Target, a Gfo/Idh/MocA family protein from Agathobaculum sp.: MICGRGPREWASFLFCSAPVDWGARTASACSSPNGRAFFAYVRELVQSGALGKIMRFTGTHDQDQLLDESLPITWRHINKLAGCGALGDLGSHLLSISQFIMGDITKISAVAATVFPKRPKSAGSDEMVDVENEDIMTFMAEYANGAIGQIACSRVVTGRKNYLTYEIQGTKGSVRYDLERMGAAWTK

Starting design, a 65-residue minibinder: MRVYPVEIEIENVRIRDADPDDDDDDDDDDGSYIVFEQEIRVRNPNGNEFDNRFKFVFPSSSSFR

Backbone model:
Amino acid sequence: MICGRGPREWASFLFCSAPVDWGARTASACSSPNGRAFFAYVRELVQSGALGKIMRFTGTHDQDQLLDESLPITWRHINKLAGCGALGDLGSHLLSISQFIMGDITKISAVAATVFPKRPKSAGSDEMVDVENEDIMTFMAEYANGAIGQIACSRVVTGRKNYLTYEIQGTKGSVRYDLERMGAAWTK
Amino acid sequence: MRVYPVEIEIENVRIRDADPDDDDDDDDDDGSYIVFEQEIRVRNPNGNEFDNRFKFVFPSSSSFR
Repeated sequence: MICGRGPREWASFLFCSAPVDWGARTASACSSPNGRAFFAYVRELVQSGALGKIMRFTGTHDQDQLLDESLPITWRHINKLAGCGALGDLGSHLLSISQFIMGDITKISAVAATVFPKRPKSAGSDEMVDVENEDIMTFMAEYANGAIGQIACSRVVTGRKNYLTYEIQGTKGSVRYDLERMGAAWTK
Repeated sequence: MRVYPVEIEIENVRIRDADPDDDDDDDDDDGSYIVFEQEIRVRNPNGNEFDNRFKFVFPSSSSFR
């Protein structure tokens, strides 16, 4: 593939949530029909060899939803209800996308942060309770094909309503997705 | 603010092709899907461990529907 942009600018994730019996946290999202094809398009570029030898996946999934320190504890902050924090809400999507596109992750390591360790018990309350999970997580990964990965997620990012981006970098070309803009592919 | 390393294991419990039978838009849908069922285990430095399971569904082709 020479240079070019992907299809129209929508991209999104298709999820079918498994119900309750897994004891697992699930997420579901609906996308426009045009957005659903982009993941498959990128996977086809990678698997066909159009990008050459894949060297790196990089991605970020950030939201500012819980940035305001005065917001009270929510179910997302409670391990018994949510399990992970930003990993579950945000990071899991990128981990899944990267494996769908790139193949298996063989090694992974991460650093987490809990930026606001305490929050009000309820709106306007003086009683502060502990946040039980992470606000930020940053990952380094190795893929079975020899590529490496950099992945980050945060639920407390200034200035980002729903920032999701990833890029796959190959020796013959790269492809980038940005939820707020368009997917794009290019050659060197 | 507290910064800490975590141990993460990802196990792809099941990766399979699935025929579309109940899609979310009620149109006839001739595309197939790839289902990722993943178990992600996280252990933080105080010994707490969380075992989260996720299900993700991806279209298997880039065709628009």

The binder's first strand paired with a target strand at Ala110, Ala112 and Thr114. Its third and fourth strands covered a helical target surface that included Ser92, Ser96 and Phe100. All structures and binding effects described here were computed rather than measured.

## Step 1: I34E+N52Y+F56H

Binder Ile34 had touched target Phe100, Asn52 target Gly83 and Cys84, and Phe56 target Ser92, His93 and Ser96. Tighter binding was computed, and the variant became the running best.

In a shifted pose, Glu34 added a salt bridge to target Arg43, Tyr52 reached target Leu87 and hydrogen-bonded to the Gly83 backbone, and His56 hydrogen-bonded to target Ser96. Adding polar partners while retaining packing probably helped, although no mutation was isolated.

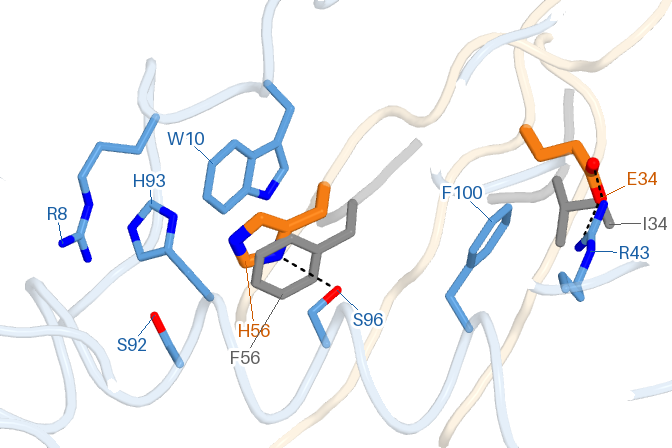
F56H and I34E near target Arg43, His93, Ser96 and Phe100, with old side chains gray, new ones orange and target residues blue. Each close-up shows one of several predicted models, with close polar atoms joined by dashes; the text counts only contacts that most of the models share.

## Step 2: R2M+Y4F+K55Q

Binder Arg2 had paired with the backbone of target Thr114, Tyr4 had hydrogen-bonded to that threonine, and Lys55 had lacked a steady partner. In terms of predicted binding, the mutations made the binder inferior to the running best.

Met2 and Gln55 reached target Pro117 and Pro7, respectively, but Phe4 lacked the hydroxyl for Thr114. Losing that bond, or the arginine, may have outweighed the added packing.

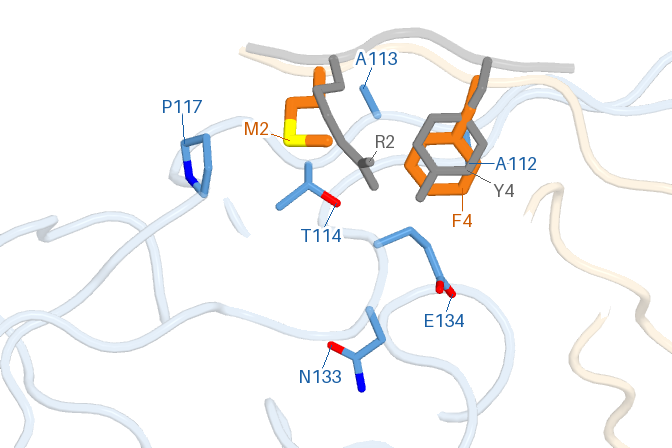
Y4F and R2M beside target Ala112, Thr114 and Pro117.

## Step 3: V3I+Q38D+F64Y

Binder Val3 had grazed the target strand, Gln38 had hydrogen-bonded to target Gln99, and Phe64 had rested on target Arg36 and Ala37. After these mutations, the binder was expected to bind far more loosely.

Asp38 bonded to target Ser96 and Gln99, but binder Phe36 lost its packing on both, and Tyr64 only brushed target Asn34. Partly burying a carboxylate against the helix may have cost more than its hydrogen bonds returned.

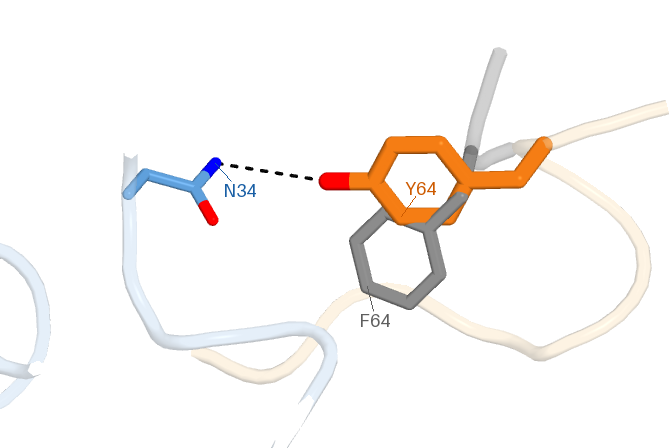
F64Y near target Asn34, with the old binder laid onto the new pose.

## Step 4: R2H+F50Y+D51N

Binder Arg2 had paired with target Thr114; in the fourth strand, Phe50 had touched target Asn79 and Asp51 had been free. Predicted binding was impaired.

His2 reached target Pro117 and Tyr50 hydrogen-bonded to Asn79. However, the pose moved, breaking contacts of binder Gln38 with target Gln99 and binder His56 with target His93. Peripheral gains apparently failed to offset central losses.

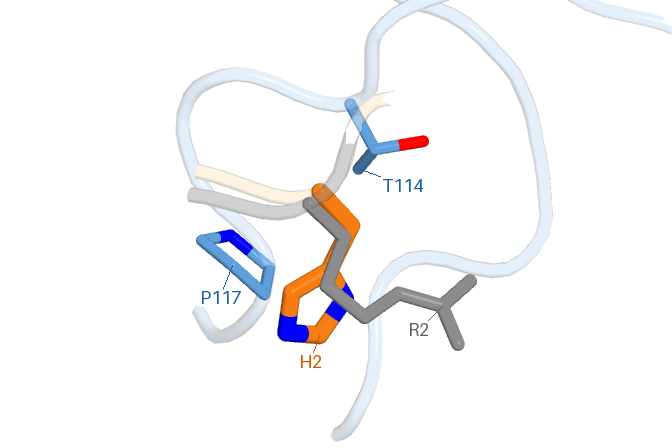
R2H beside target Thr114 and Pro117.

## Step 5: V6P+R53K+F64M

Binder Val6 had paired with target Ala110 and packed against Ala112 and Met137. Binder Arg53 had lacked a steady contact, and Phe64 had touched target Arg36 and Ala37. The variant was predicted to bind far less avidly.

No reliable pose emerged. Proline lacks a backbone amide hydrogen and fits strands poorly, so disrupted pairing was a plausible but unproven cause.

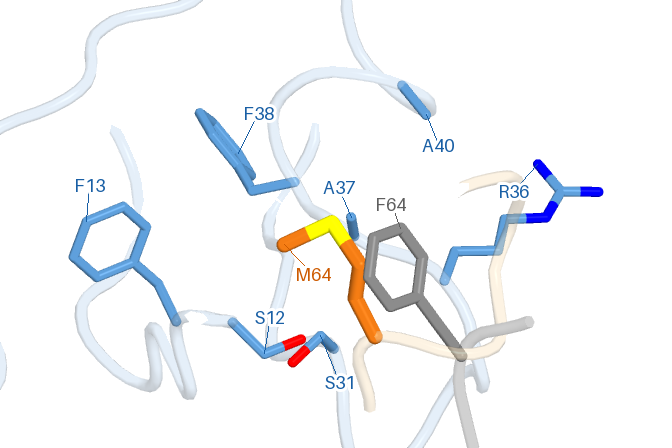
F64M near target Arg36, Ala37 and Phe38, with the variant laid onto the earlier pose.

## Step 6: Q38M

Binder Gln38, in the third strand, had hydrogen-bonded to target Gln99. In the prediction, the variant performed better than the running best and replaced it.

The pose adjusted, and Met38 lay against target Ser92, Leu95 and Ser96. This lone mutation suggested that a flexible nonpolar side chain suited the helix face better than glutamine or the earlier aspartate.

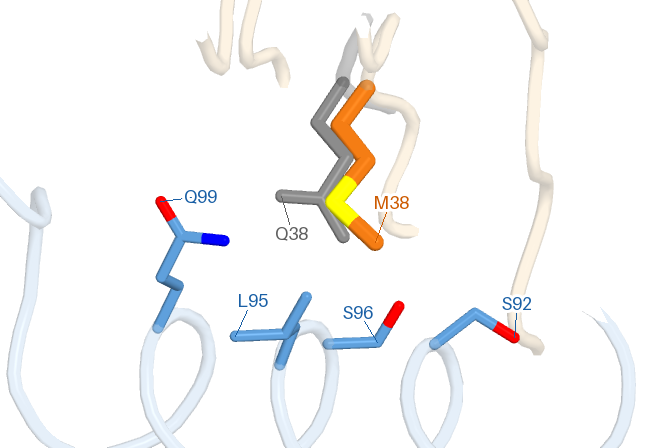
Q38M beside target Ser92, Leu95, Ser96 and Gln99.

## Step 7: I8A+S62D+F64P

Binder Ile8 had packed against target Ile108, Ala110 and Phe139. In the binder's tail, Ser62 had bonded to target Gly35 and Phe64 had touched target Phe38. Weaker binding was computed.

Ala8 only grazed Ile108, and both tail positions disengaged. Alanine was probably too small for the hydrophobic patch, although the tail mutations may have contributed.

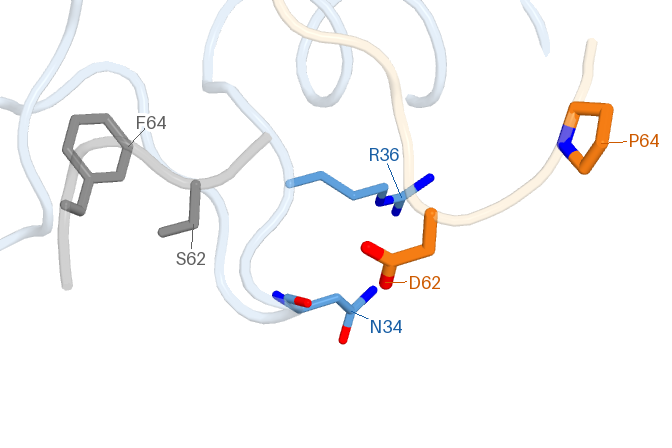
F64P and S62D near target Asn34 and Arg36, with the old binder laid onto the new pose.

## Step 8: V3I+F58D+S62M

Binder Val3 had skimmed the target strand, Phe58 had contacted target Phe39, Ser96, Ile97 and Phe100, and Ser62 had bonded to target Gly35. In modelled binding, the mutations left the binder far inferior to the running best.

Asp58 retained only Phe100, and Met62 lost the Gly35 bonds. Replacing an aromatic ring with a charge in a hydrophobic cluster was the likeliest cause.

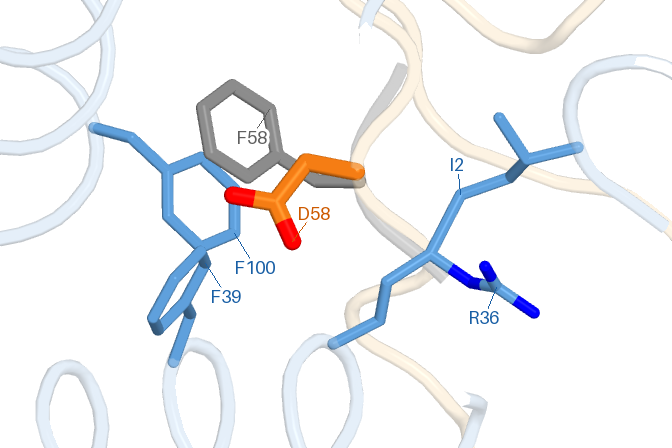
F58D near target Phe39 and Phe100, with the old binder laid onto the new pose.

## Step 9: V42W+F50L+R65Y

Binder Val42 and Phe50 had lightly touched target Leu87 and Asn79, respectively, while the binder's terminal Arg65 had been free. After these mutations, the binder was predicted to bind more loosely.

Trp42 packed against Leu87, but the pose moved and binder Ile10 left target Ile105. These contacts did not clearly explain the decline.

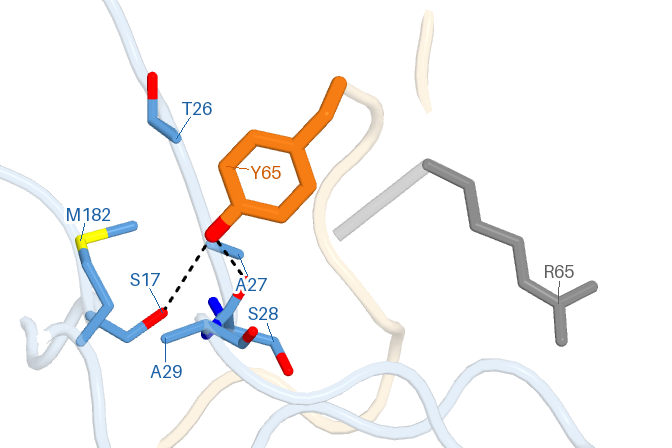
R65Y near target Ser17, Ala27 and Met182, with the old binder laid onto the new pose.

## Step 10: E11P+V13T+S60L

Binder Glu11 had been a free loop residue, Val13 had grazed target Gln99 and Asp104, and Ser60 had grazed target Arg36 and Ala37. Modelled binding was improved, and all three mutations were carried forward.

Thr13 hydrogen-bonded to Asp104, and Leu60 paired with the Ala37 backbone. In the shifted pose, binder Glu37 and Arg53 reached target Trp10, and Arg53 paired with target Ala11. The wider interface probably helped, and Pro11, still without a partner, may have stiffened its loop.

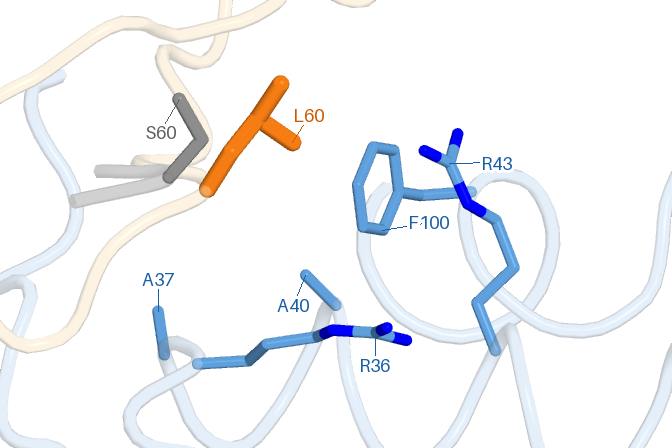
S60L near target Arg36, Ala37 and Ala40.

## Step 11: I10T+F54Y+S62A

Binder Ile10 had brushed target Gln99, Ile105 and Ile108, Phe54 had packed against target Ala11, Phe13, Gly88 and Ser92, and Ser62 had bonded to target Gly35. The variant was predicted to perform far worse than the running best.

Tyr54 kept only Ser92, suggesting that its hydroxyl fitted poorly. Ala62 retained the backbone pairing. Thr10 settled against target residues 105–107, while binder Thr13 lost its bond to target Asp104, another possible cost.

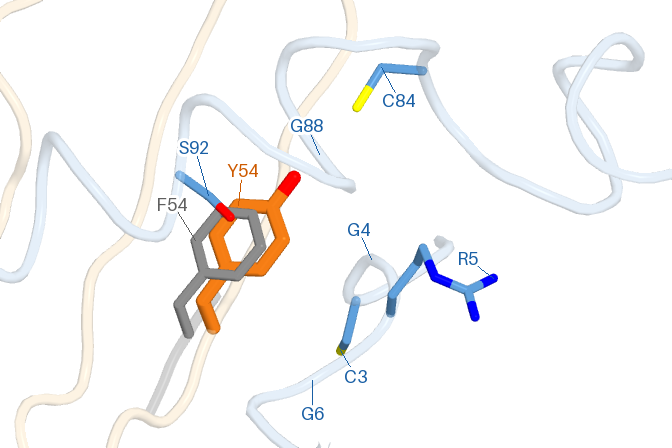
F54Y near target Cys84, Gly88 and Ser92.

## Step 12: V6L+I8T+F64H

Binder Val6 had packed against target Met137 and Ile8 against target Ile108, Ala110 and Phe139; binder Phe64 had become free. Much weaker binding was computed.

Leu6 kept its strand pairing and added target Ala112, but Thr8 retained only Ile108. As with alanine, reduced hydrophobic bulk at position 8 was the probable liability.

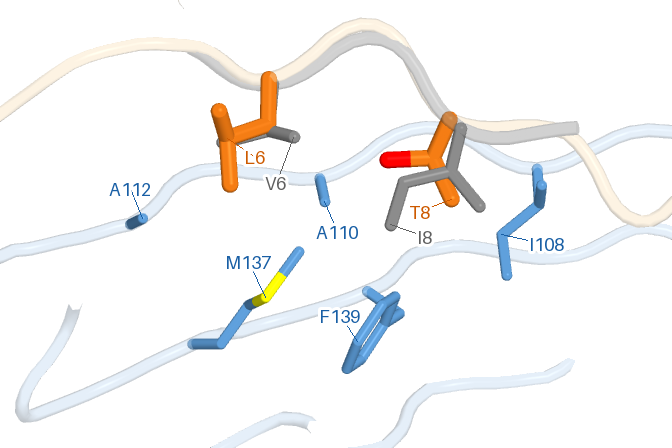
I8T and V6L beside target Ile108, Met137 and Phe139.

## Step 13: E34P

Binder Glu34 had formed a salt bridge with target Arg43 and touched target Phe100. With proline there, the binder was predicted to bind less avidly.

Pro34 kept Phe100 but lost the salt bridge, and binder Glu37 and Arg53 left target Trp10 as the pose moved. Either the missing charge or distortion of the third strand could have been responsible.

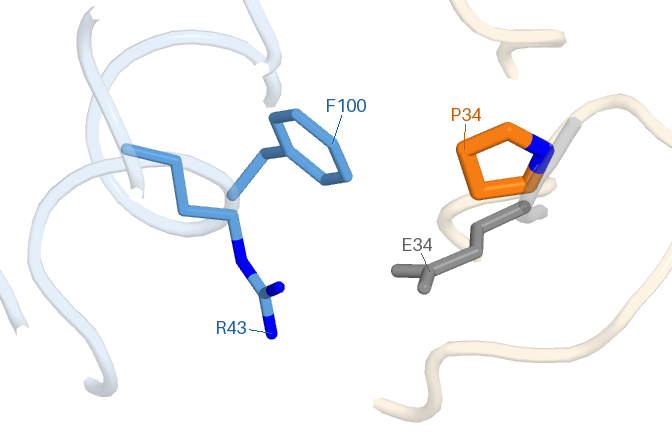
E34P beside target Arg43 and Phe100.

## Step 14: D28L

Asp28, in the binder's acidic loop, had made no lasting target contact. The mutation left computed binding on par with the running best, which was retained.

Leu28 also found no partner. Contacts elsewhere rearranged, but this side chain appeared to matter little.

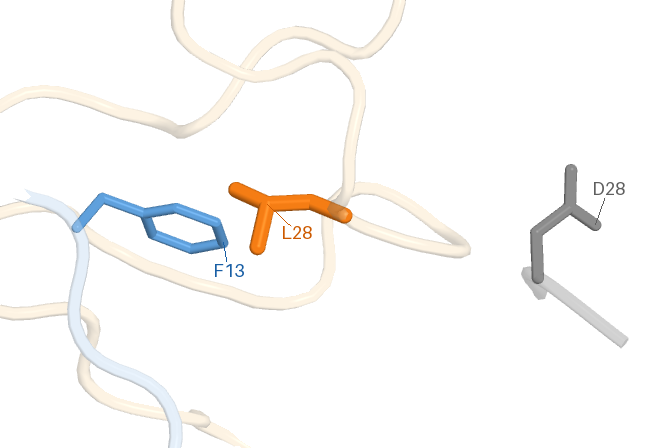
D28L with target Phe13, the old binder laid onto the new pose.

## Step 15: F36L+R43Q+S62P

Binder Phe36 had touched target Ser96 and Gln99, the binder's own Arg43 had been free, and Ser62 had bonded to target Gly35. The variant was expected to bind about as before and was not kept.

Leu36 held both contacts and added target Phe100, while Pro62 traded the Gly35 bonds for packing against target Arg36. New packing may have balanced the lost hydrogen bonds.

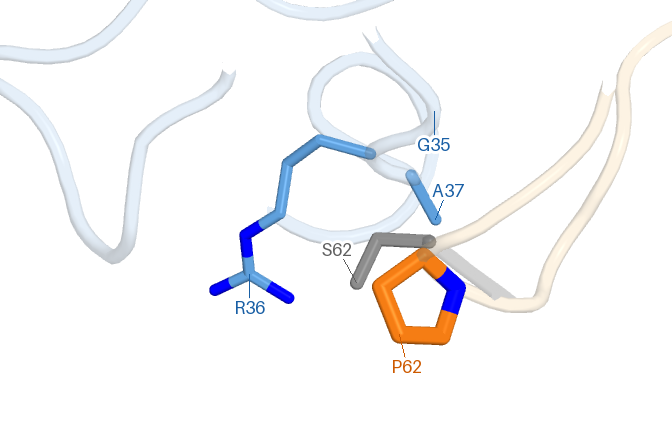
S62P near target Gly35, Arg36 and Ala37, with the old binder laid onto the new pose.

## Step 16: D19E+D51F+K55R

Binder Asp19 had been free, Asp51 had grazed target Gly6 and Pro7, and Lys55 had paired with target Ala11 and Phe13 while touching Trp10 and Ser12. Predicted binding was essentially preserved, and the running best stood.

Arg55 kept those contacts and added a hydrogen bond to Ser12; Glu19 and Phe51 had no steady partners. Backbone pairing, available to either basic residue, probably mattered more than the extra bond.

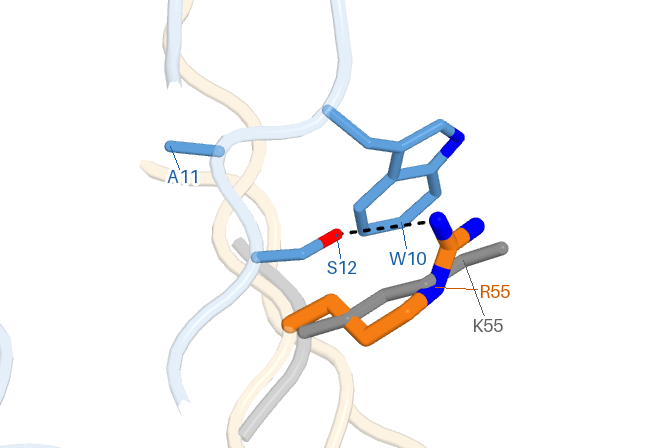
K55R beside target Trp10, Ala11 and Ser12.

## Step 17: R2V+Y4T+F50Q

Binder Arg2 and Tyr4 had both bonded to target Thr114, with Tyr4 also covering target Ala112 and Ala113, and Phe50 had brushed target Asn79. The variant was expected to bind less avidly.

Strand pairing survived and Val2 reached target Pro117, but Thr4 lost the tyrosine's packing and side-chain bond, and Gln50 disengaged. This again suggested a role for Tyr4, although both of its replacements had come with the loss of Arg2.

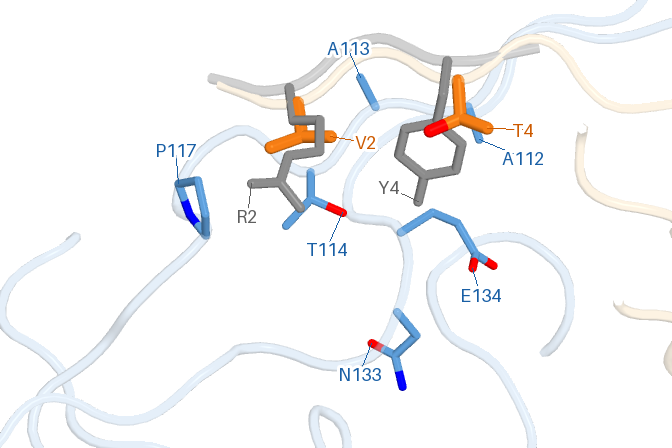
Y4T and R2V beside target Ala112, Ala113, Thr114 and Pro117.

## Overall best design

The best design carried I34E+N52Y+F56H, Q38M and E11P+V13T+S60L. It had a confidently modelled interface and was predicted to bind far better than the start.

Final sequence: MRVYPVEIEIPNTRIRDADPDDDDDDDDDDGSYEVFEMEIRVRNPNGNEFDYRFKHVFPLSSSFR

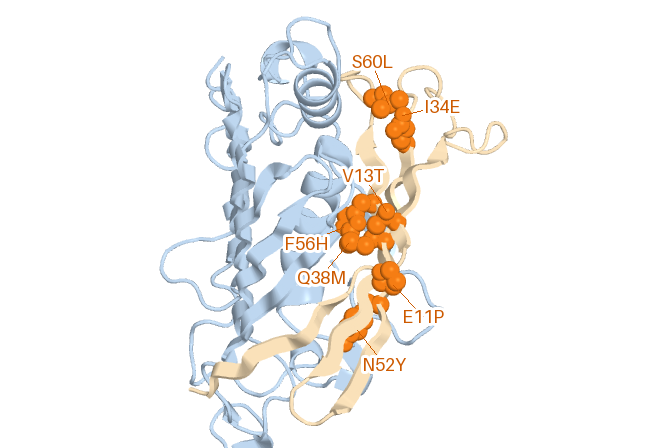
The final complex, with the target pale blue, the binder pale orange and side chains that differ from the start as orange spheres.

The predictions favored a binder that paired backbones along two edges: binder positions 2, 4 and 6 with target residues 110–114, and positions 53, 55 and 57 with target residues 11–15. They favored substantial hydrophobic side chains between these edges, with Ile8 on target Ile108 and Phe139, Met38 on target Leu95, Phe54 on target Phe13 and Gly88, and Phe58 among target Phe39, Ile97 and Phe100. The favored polar groups had specific partners: Tyr4 with target Thr114, Thr13 with target Asp104, Glu34 with target Arg43, Tyr52 with target Gly83, and His56 with target His93 and Ser96.

The predictions argued against small or polar residues at binder position 8, aspartate at 38 or 58, tyrosine at 54, and proline at 6 or 34. Among these preferences, only Met38 over glutamine and Glu34 over proline were isolated by single mutations; the rest were inferred from combined changes.